The target is a transglutaminase-like superfamily protein from Rhodobacterales, possibly a single domain of it.

Target sequence: MLAMVTSFLRAPTARKLRLLEASVALSIARILTCLPMRFYSRICGIPQKDTDTLFDASHAQIETARVVGSAVQRAAAVVPFKALCMEQAIAARIMLRLRAVPGTVYIGVHRDPVQRVSHPSGANAHAWLEVGETIVVGGPDVFDYVPLAAFR

Starting minibinder sequence: SPYNWKRFVFPYPGVEHIIEIPEDALTTLPAPISDIMREVDDALSIAEEYDPDDPDIEDPEEAEERHYAGVERAFDLLMELFR

Here is the predicted structure of the unmutated complex.
């Protein structure tokens, strides 16, 4: 605990601001999961040009994505509400869209029938975000899931 | 990807939204997942049919309403998997 407090106090201002941004984005995501889905698509539907280039992320875009993913994961550990895989994917998507970094949100269900039956929904669904081939949030075990939808 | 992805491109004022679902791999999953995904495909197909940017569309305002209703239904169905 003391080392974590001193590490935060010495962190660069940019890292502190990204943590605050990620906490706000998670709060927005948590509110959106309580509303009709049309608010997700309209808020997260930031204009995109050249959709054919969405799969070709540059090294700089991938590094930006890793920084965003780290901030979202750290914020998820400290916010006063449950920030699960869907909230984290939405929060990361918001932050990446503001930085013009293309990404894909996947929704899938667990590949193992035993894992699905043990879950109250009968599906054991998971959400994650990829930029290029990099898993930004919701990893690392995404290969345990059968993808059912991709949002770009 | 080992799946053939069915792509739905949904224009939004100044924005394109792309939603993809696997075509044939979904038949290997049991109910209720397969039933949900069939309804998702149906909802997205309706949204694609009512493209508000289609120059042949008779009522663009109605088409936009039905388009977004289809997209929203597909998202709501997918969210059932998390409940």
């Amino acid at each position: 605990m003391l080392a974590m407090v001193t590490s935060f106090l010495r962190a660069p201002t940019a890292r502190k601001l990204r943590l605050l941004e990620a906490s706000v984005a998670l709060s927005i995501a948590r509110i959106l999961t309580c509303l009709p889905m049309r608010f997700y698509s309209r808020i997260c539907g930031i204009p995109q040009k050249d959709t054919d280039t969405l799969f070709d992320a540059s090294h700089a875009q991938i590094e930006t994505a890793r920084v965003v993913g780290s901030a979202v994961q750290r914020a998820a550990a400290v916010v006063p509400f449950k920030a699960l895989c869907m909230e984290q994917a939405i929060a990361a998507r918001i932050m990446l869209r503001l930085r013009a970094v293309p990404g894909t949100v996947y929704i899938g269900v667990h590949r193992d029938p035993v894992q699905r039956v043990s879950h109250p929904s009968g599906a054991n669904a998971h959400a994650w975000l990829e930029v290029g081939e990099t898993i930004v949030v919701g990893g690392p075990d995404v290969f345990d899931y059968v993808p059912l939808a991709a949002f770009r | 990807s080992p799946y053939n992805w069915k792509r739905f491109v949904f224009p939004y004022p100044g924005v394109e939204h792309i939603i993809e679902i696997p075509e044939d791999a979904l038949t290997t999953l049991p109910a209720p997942i397969s039933d949900i995904m069939r309804e998702v495909d149906d909802a997205l197909s309706i949204a694609e049919e009512y493209d508000p940017d289609d120059p042949d569309i008779e009522d663009p305002e109605e088409a936009e309403e039905r388009h977004y209703a289809g997209v929203e239904r597909a998202f709501d169905l997918l969210m059932e998997l998390f409940r």

All structures and binding effects here are computational predictions, with no experimental measurements behind them.

The first mutant combined L29A and F82I. The binder's Leu29, in a loop, grazed the target's Val109, Arg116, Val146 and Leu148, while its Phe82, on helix 3, packed against Met86, Ile107, Ala125, His126 and Ala127. Modelling suggested that this binder should bind far less avidly than the starting design, which remained the baseline. No reliable pose emerged. Both swaps removed hydrophobic bulk, but their effects could not be separated.

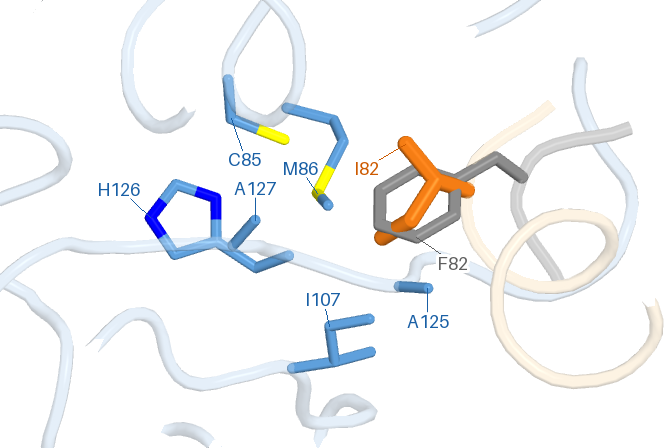
F82I near the target's Met86, Ile107 and Ala125 to Ala127, with the old side chain gray, the new one orange and target residues blue. Here and below, any dashes link polar atoms that lie close in one sampled model; the text goes by what most predictions agree on, which may be fewer bonds.

L29F enlarged the same lightly touching leucine. This mutant was predicted to bind about as well as the baseline and was not kept. The ring settled against the target's Val109, Val146 and Leu148, so there was apparently room for it, but closer packing brought no net benefit.

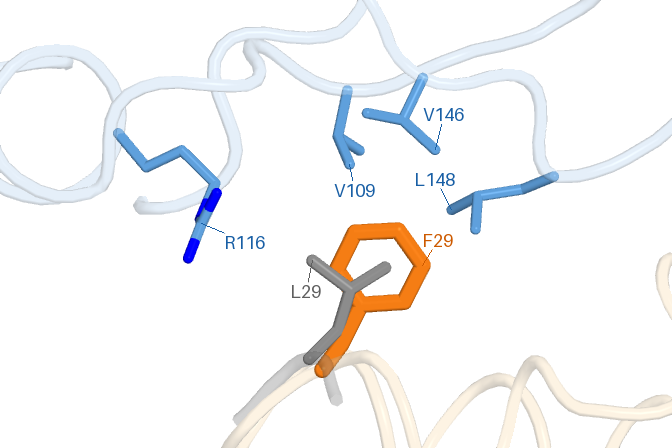
L29F with the target's Val109, Arg116, Val146 and Leu148.

Y3F and Y12W came together. The binder's Tyr3, in a loop, rested on the target's Pro147, and its Tyr12, on strand 1, had no stable contact. The mutant showed unchanged predicted binding, and the baseline stood. Phe3 reached Val146 as well as Pro147, and Trp12 lay against the target's Arg38, yet these additions seemed to count for little.

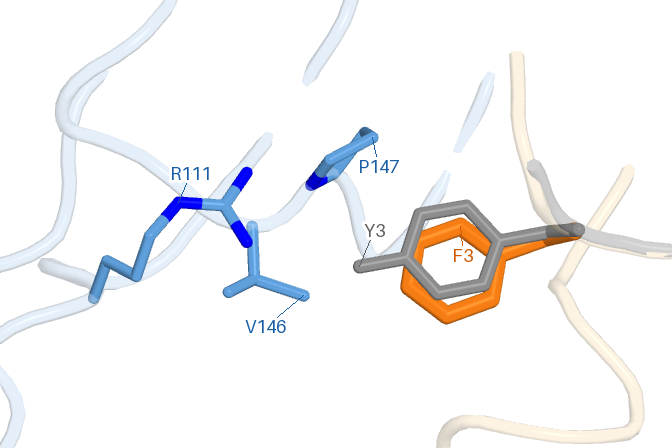
Y3F with the target's Arg111, Val146 and Pro147.

M37I altered the binder's Met37, on helix 2, which packed against the target's Leu148. Computed affinity declined sharply, and the swap was dropped. Isoleucine still touched Leu148, but the binder's Trp5 lost Tyr106 and its Ile18 lost a backbone hydrogen bond to Arg152. A β-branched side chain may have fitted the helix less well than flexible methionine, disturbing contacts farther away.

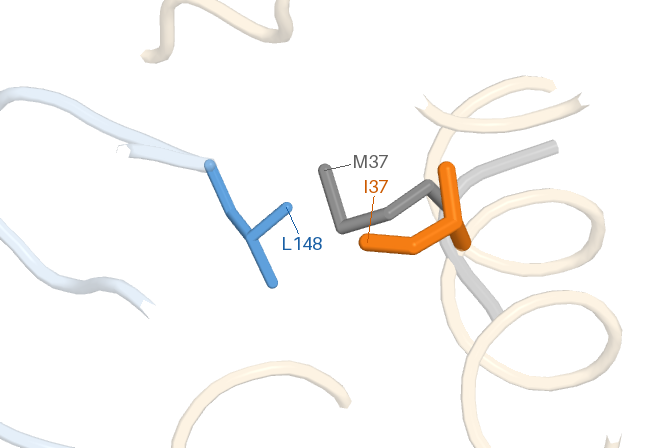
M37I beside the target's Leu148.

F82Q put a polar amide in place of the ring that lay against the target's Met86, Ile107 and Ala125 to Ala127. Predicted engagement with the target faded, so the baseline stayed. Glutamine held on to Ala125 alone. This largely nonpolar patch probably needed the broad face of phenylalanine.

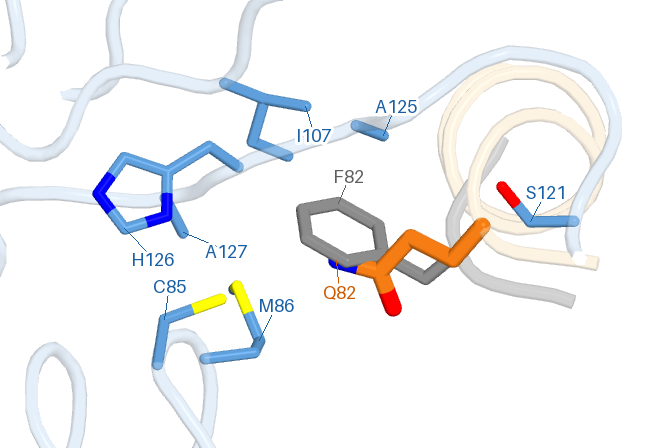
F82Q with the target's Met86, Ile107, Ala125, His126 and Ala127.

E16L replaced a glutamate on the binder's strand 2 that only brushed the target's Gln48 and Thr51. The binder with E16L was expected to bind more avidly, and it became the baseline. Leu16 made a backbone hydrogen bond with the target's Ile46, the binder's Gly14 made one with Gln48, and its Ile18 packed on Ile46. The Ile46 bond had also appeared in earlier mutants without a gain, so the likelier explanation was that an uncharged side chain helped this whole stretch settle against the target.

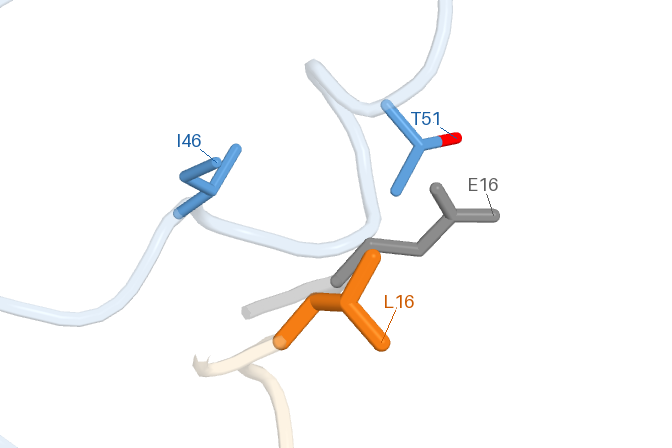
E16L with the target's Ile46 and Thr51.

Y3W enlarged the binder's ring that rested on the target's Pro147. This mutant was modelled as binding about as well as the baseline and was set aside. Tryptophan traded Pro147 for Val146, which suggested that this site accepted various aromatic rings without much preference.

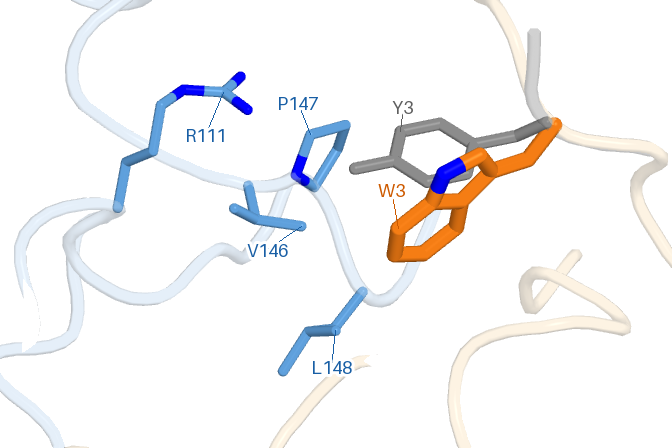
Y3W with the target's Arg111, Val146, Pro147 and Leu148.

E65D shortened a glutamate on the binder's helix 3 that had no lasting target contact. Predicted binding was unchanged, as was the baseline. Aspartate made no contact either, so keeping the charge on a shorter side chain presumably altered little.

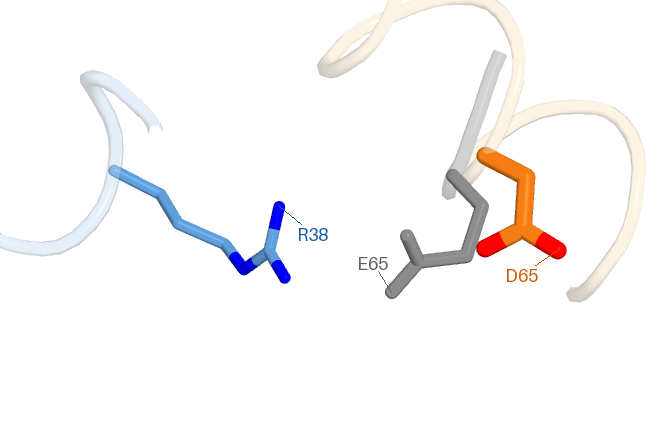
E65D and the target's Arg38.

The next mutant paired E20R with L29V. The binder's Glu20, on strand 2, made a backbone hydrogen bond with the target's Ala150 and a salt bridge with Arg152, while Leu29 skimmed the patch around Val109 and Leu148. Computed affinity fell steeply, and neither swap was kept. The pose shifted, both new residues lacked stable contacts, and the binder's Gly14 lost its bond to Gln48. Repulsion between Arg20 and the target's Arg152 was a plausible cause, though L29V may have contributed.

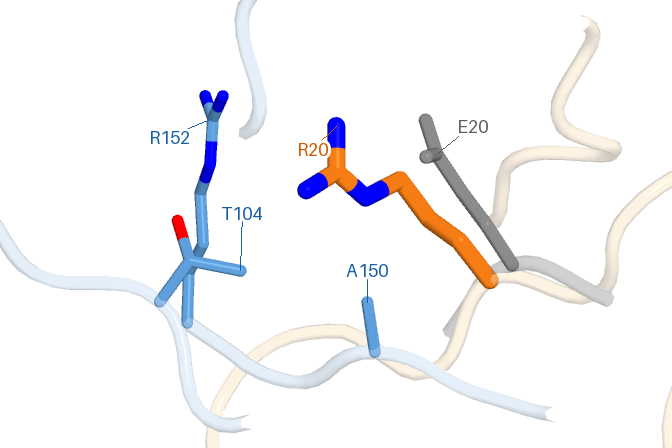
E20R with the target's Thr104, Ala150 and Arg152.

V15R changed a valine on the binder's strand 2 that packed on the target's Gly45, Ile46 and Pro47 and bonded through its backbone to Gln48. Predicted engagement remained steady, and valine stayed. Arginine kept the packing and hydrogen-bonded to the backbone of Arg42 and Gly45. The cost of immobilizing and desolvating a long, charged side chain may have offset those bonds.

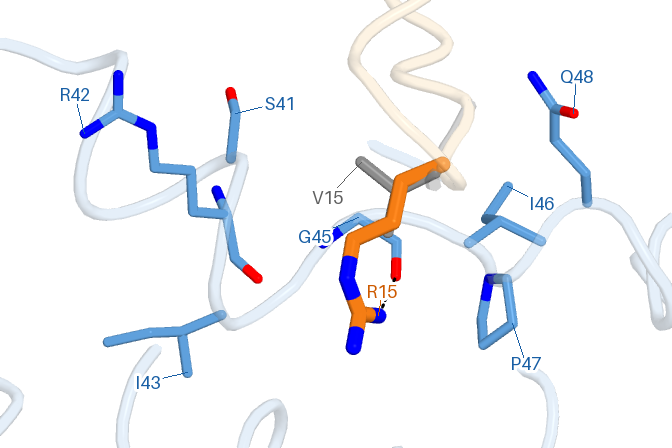
V15R with the target's Arg42, Gly45, Ile46, Pro47 and Gln48.

F75V and F82K both altered the binder's helix 3, where Phe75 packed on the target's Met37 and Phe151, and Phe82 occupied the patch around Met86 and Ile107. This binder was predicted to bind much less avidly than the baseline and was discarded. It had no trustworthy pose. Removing both rings and bringing a charge to a nonpolar surface probably undid the helix's packing, though neither swap could be singled out.

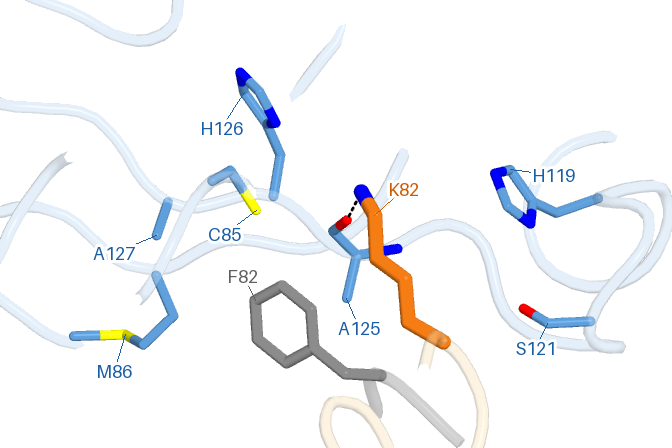
F82K with the target's Cys85, Met86, Ala125, His126 and Ala127.

P22N replaced the proline on the binder's strand 2 that packed against the target's Leu148. The mutant was predicted to bind more avidly and became the baseline. Asn22 kept that packing, formed a backbone hydrogen bond with Leu148 and also bonded to the backbone of Pro147. The binder's Trp5 and Ile33 joined in on Leu148. Proline has no backbone NH to donate, so replacing it probably let the pairing with the target's strand run farther.

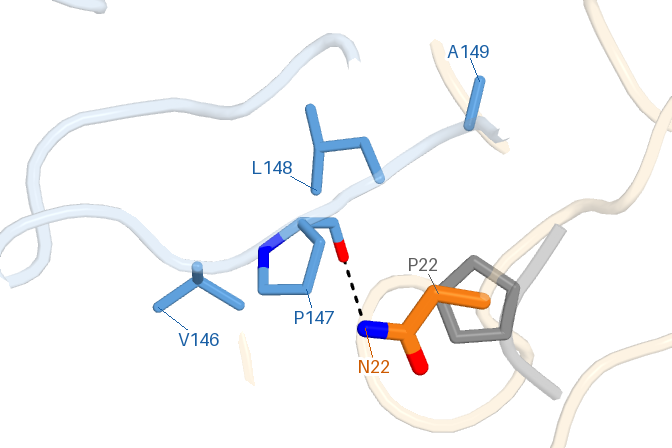
P22N with the target's Val146, Pro147, Leu148 and Ala149.

L29A was then combined with M37Y. The binder's Leu29 lightly touched the patch that included the target's Leu148, and the binder's Met37 packed on that same leucine. The mutant showed poorer predicted binding and was not kept. Ala29 lost contact, and although Tyr37 still met Leu148, the binder's Ile33 no longer did. Either the smaller alanine or the rigid ring could have unsettled this hydrophobic cluster.

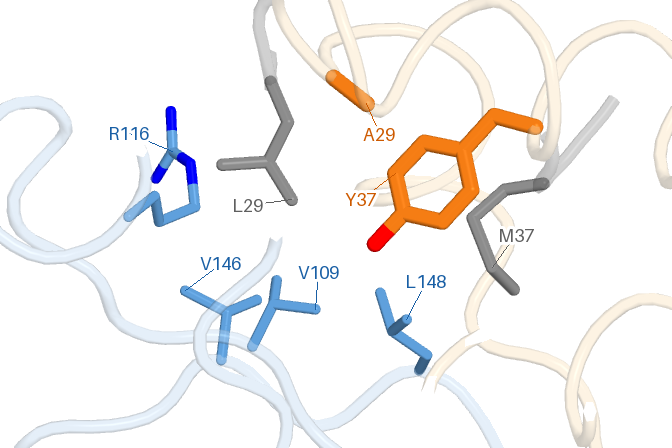
M37Y and L29A with the target's Val109, Arg116, Val146 and Leu148.

E65A and L78R were both on the binder's helix 3. Glu65 had no stable contact, whereas Leu78 packed on the target's Ile107, Ala149 and Phe151. Computed affinity improved, and both swaps entered the baseline. Ala65 remained out of contact, while Arg78 lay along Thr33, Met86 and Ile107 and hydrogen-bonded to Tyr40 and the backbone of Leu32. Arginine can pack with its aliphatic stem while its tip reaches polar partners, a plausible source of the gain, but neither swap was tested alone.

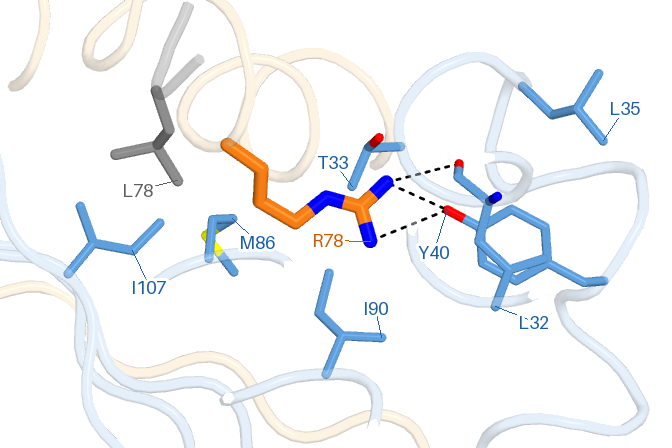
L78R with the target's Leu32, Thr33, Tyr40, Met86 and Ile107, the old binder laid onto the new pose.

L16F came with L77A. The binder's Leu16 was backbone-bonded to the target's Ile46 and now packed on Gln48 and Thr51, while its Leu77, on helix 3, only grazed Ile107 and Ala149. Predicted engagement faded, and the baseline stood. Ala77 made no stable contact, and the pose shifted, placing Phe16 against the target's Arg93, Val105, Phe151 and Arg152. The ring may have been too bulky for the original site, or losing Leu77 may have loosened the binder's own packing.

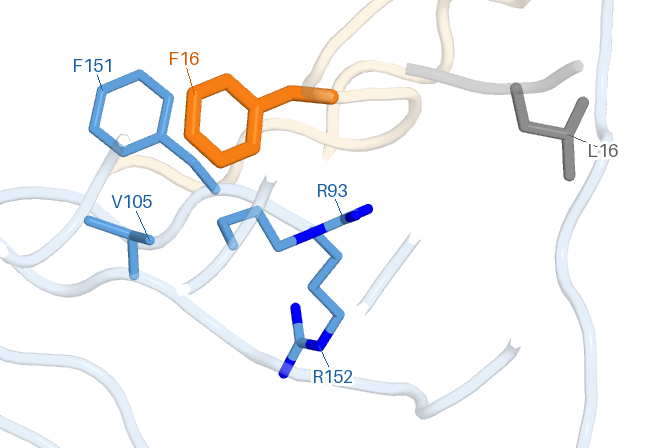
L16F with the target's Arg93, Val105, Phe151 and Arg152, the old binder laid onto the new pose.

L29V, on its own, shortened the binder's leucine that brushed the target's Val109, Arg116, Val146 and Leu148. This binder was expected to bind less avidly than the baseline, so leucine stayed. Valine still grazed all but Arg116, while elsewhere the binder's Tyr3 lost Val146 and its His17 lost a hydrogen bond to Ser41. Since phenylalanine had been tolerated and every mutant with a smaller residue had fared worse, bulk here perhaps supported the binder's loop.

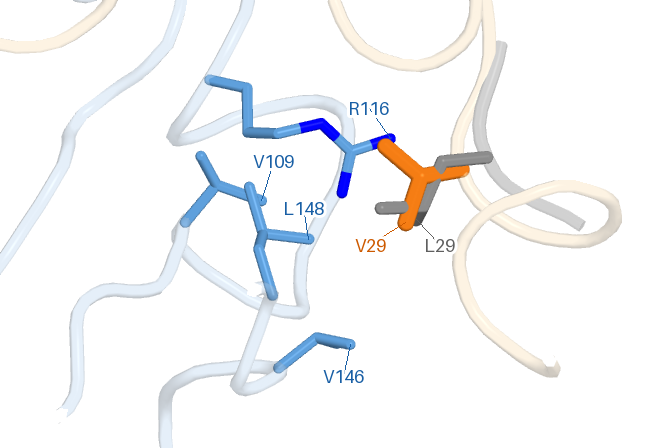
L29V with the target's Val109, Arg116, Val146 and Leu148.

Y12F removed the hydroxyl from the binder's Tyr12, which by now packed on the target's Ser41 and bonded through its backbone to Gln48. The mutant was predicted to bind far less avidly than the baseline and was dropped. Phe12 moved onto Cys44, the binder's Val15 lost Arg42, and its His17 and Tyr68 lost the target's Met37. The contacts did not explain why a hydroxyl mattered so much, especially as tryptophan had been tolerated alongside Y3F on an earlier baseline.

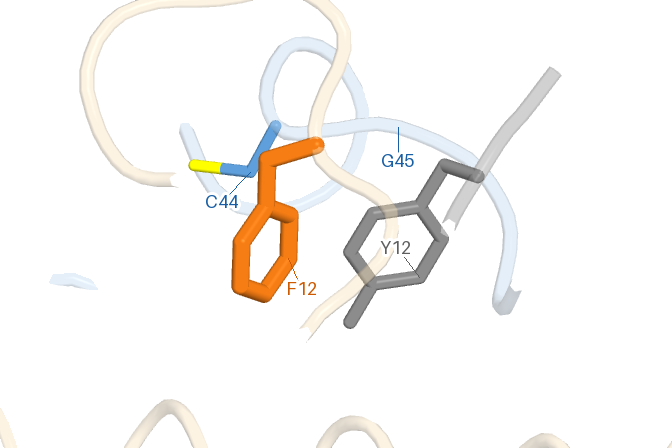
Y12F with the target's Cys44 and Gly45, the old binder laid onto the new pose.

The best design overall carried E16L, P22N, E65A and L78R. It was predicted to bind far better than the start, with a confidently modelled interface.

Final sequence: SPYNWKRFVFPYPGVLHIIEINEDALTTLPAPISDIMREVDDALSIAEEYDPDDPDIEDPEEAEARHYAGVERAFDLRMELFR

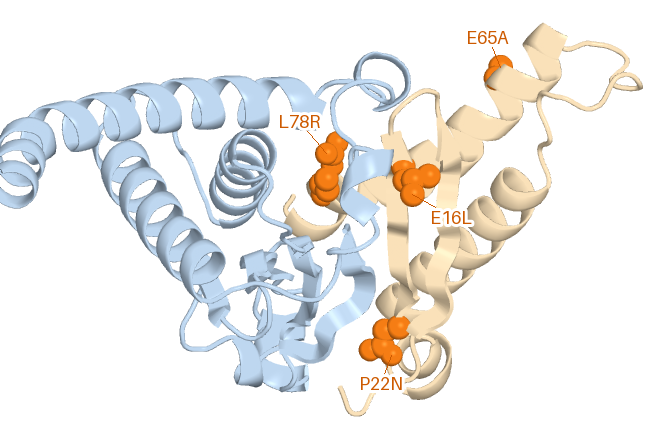
The final complex, with the target pale blue, the binder pale orange and side chains that differ from the start as orange spheres.

The predictions favored a binder whose strand 2 paired with the target's backbone at Ile46 and Gln48 and from Leu148 to Arg152. On that strand, they preferred leucine to glutamate at 16 and asparagine to proline at 22, and supported keeping an acid at 20, opposite the target's Arg152.

Around this pairing, the models favored hydrophobic packing: the binder's Trp5 along the target's Pro147 to Ala150, its flexible Met37 on Leu148, its Phe75 on the target's Met37 and Phe151, and its Phe82 by Met86 and Ile107. They also favored tyrosine over phenylalanine at binder position 12, at least leucine's bulk at 29, and, together with Ala65, an arginine at 78 reaching the target's Leu32 and Tyr40. Binder positions 3, 15 and 65 appeared tolerant of the swaps tried.

The changes to avoid, on these predictions, were a polar replacement for the binder's Phe82, β-branching at 37 and a smaller residue at 29. Arginine at 20, phenylalanine at 16, tyrosine at 37, valine at 75 and alanine at 77 were also suspect, although each was seen only alongside another swap.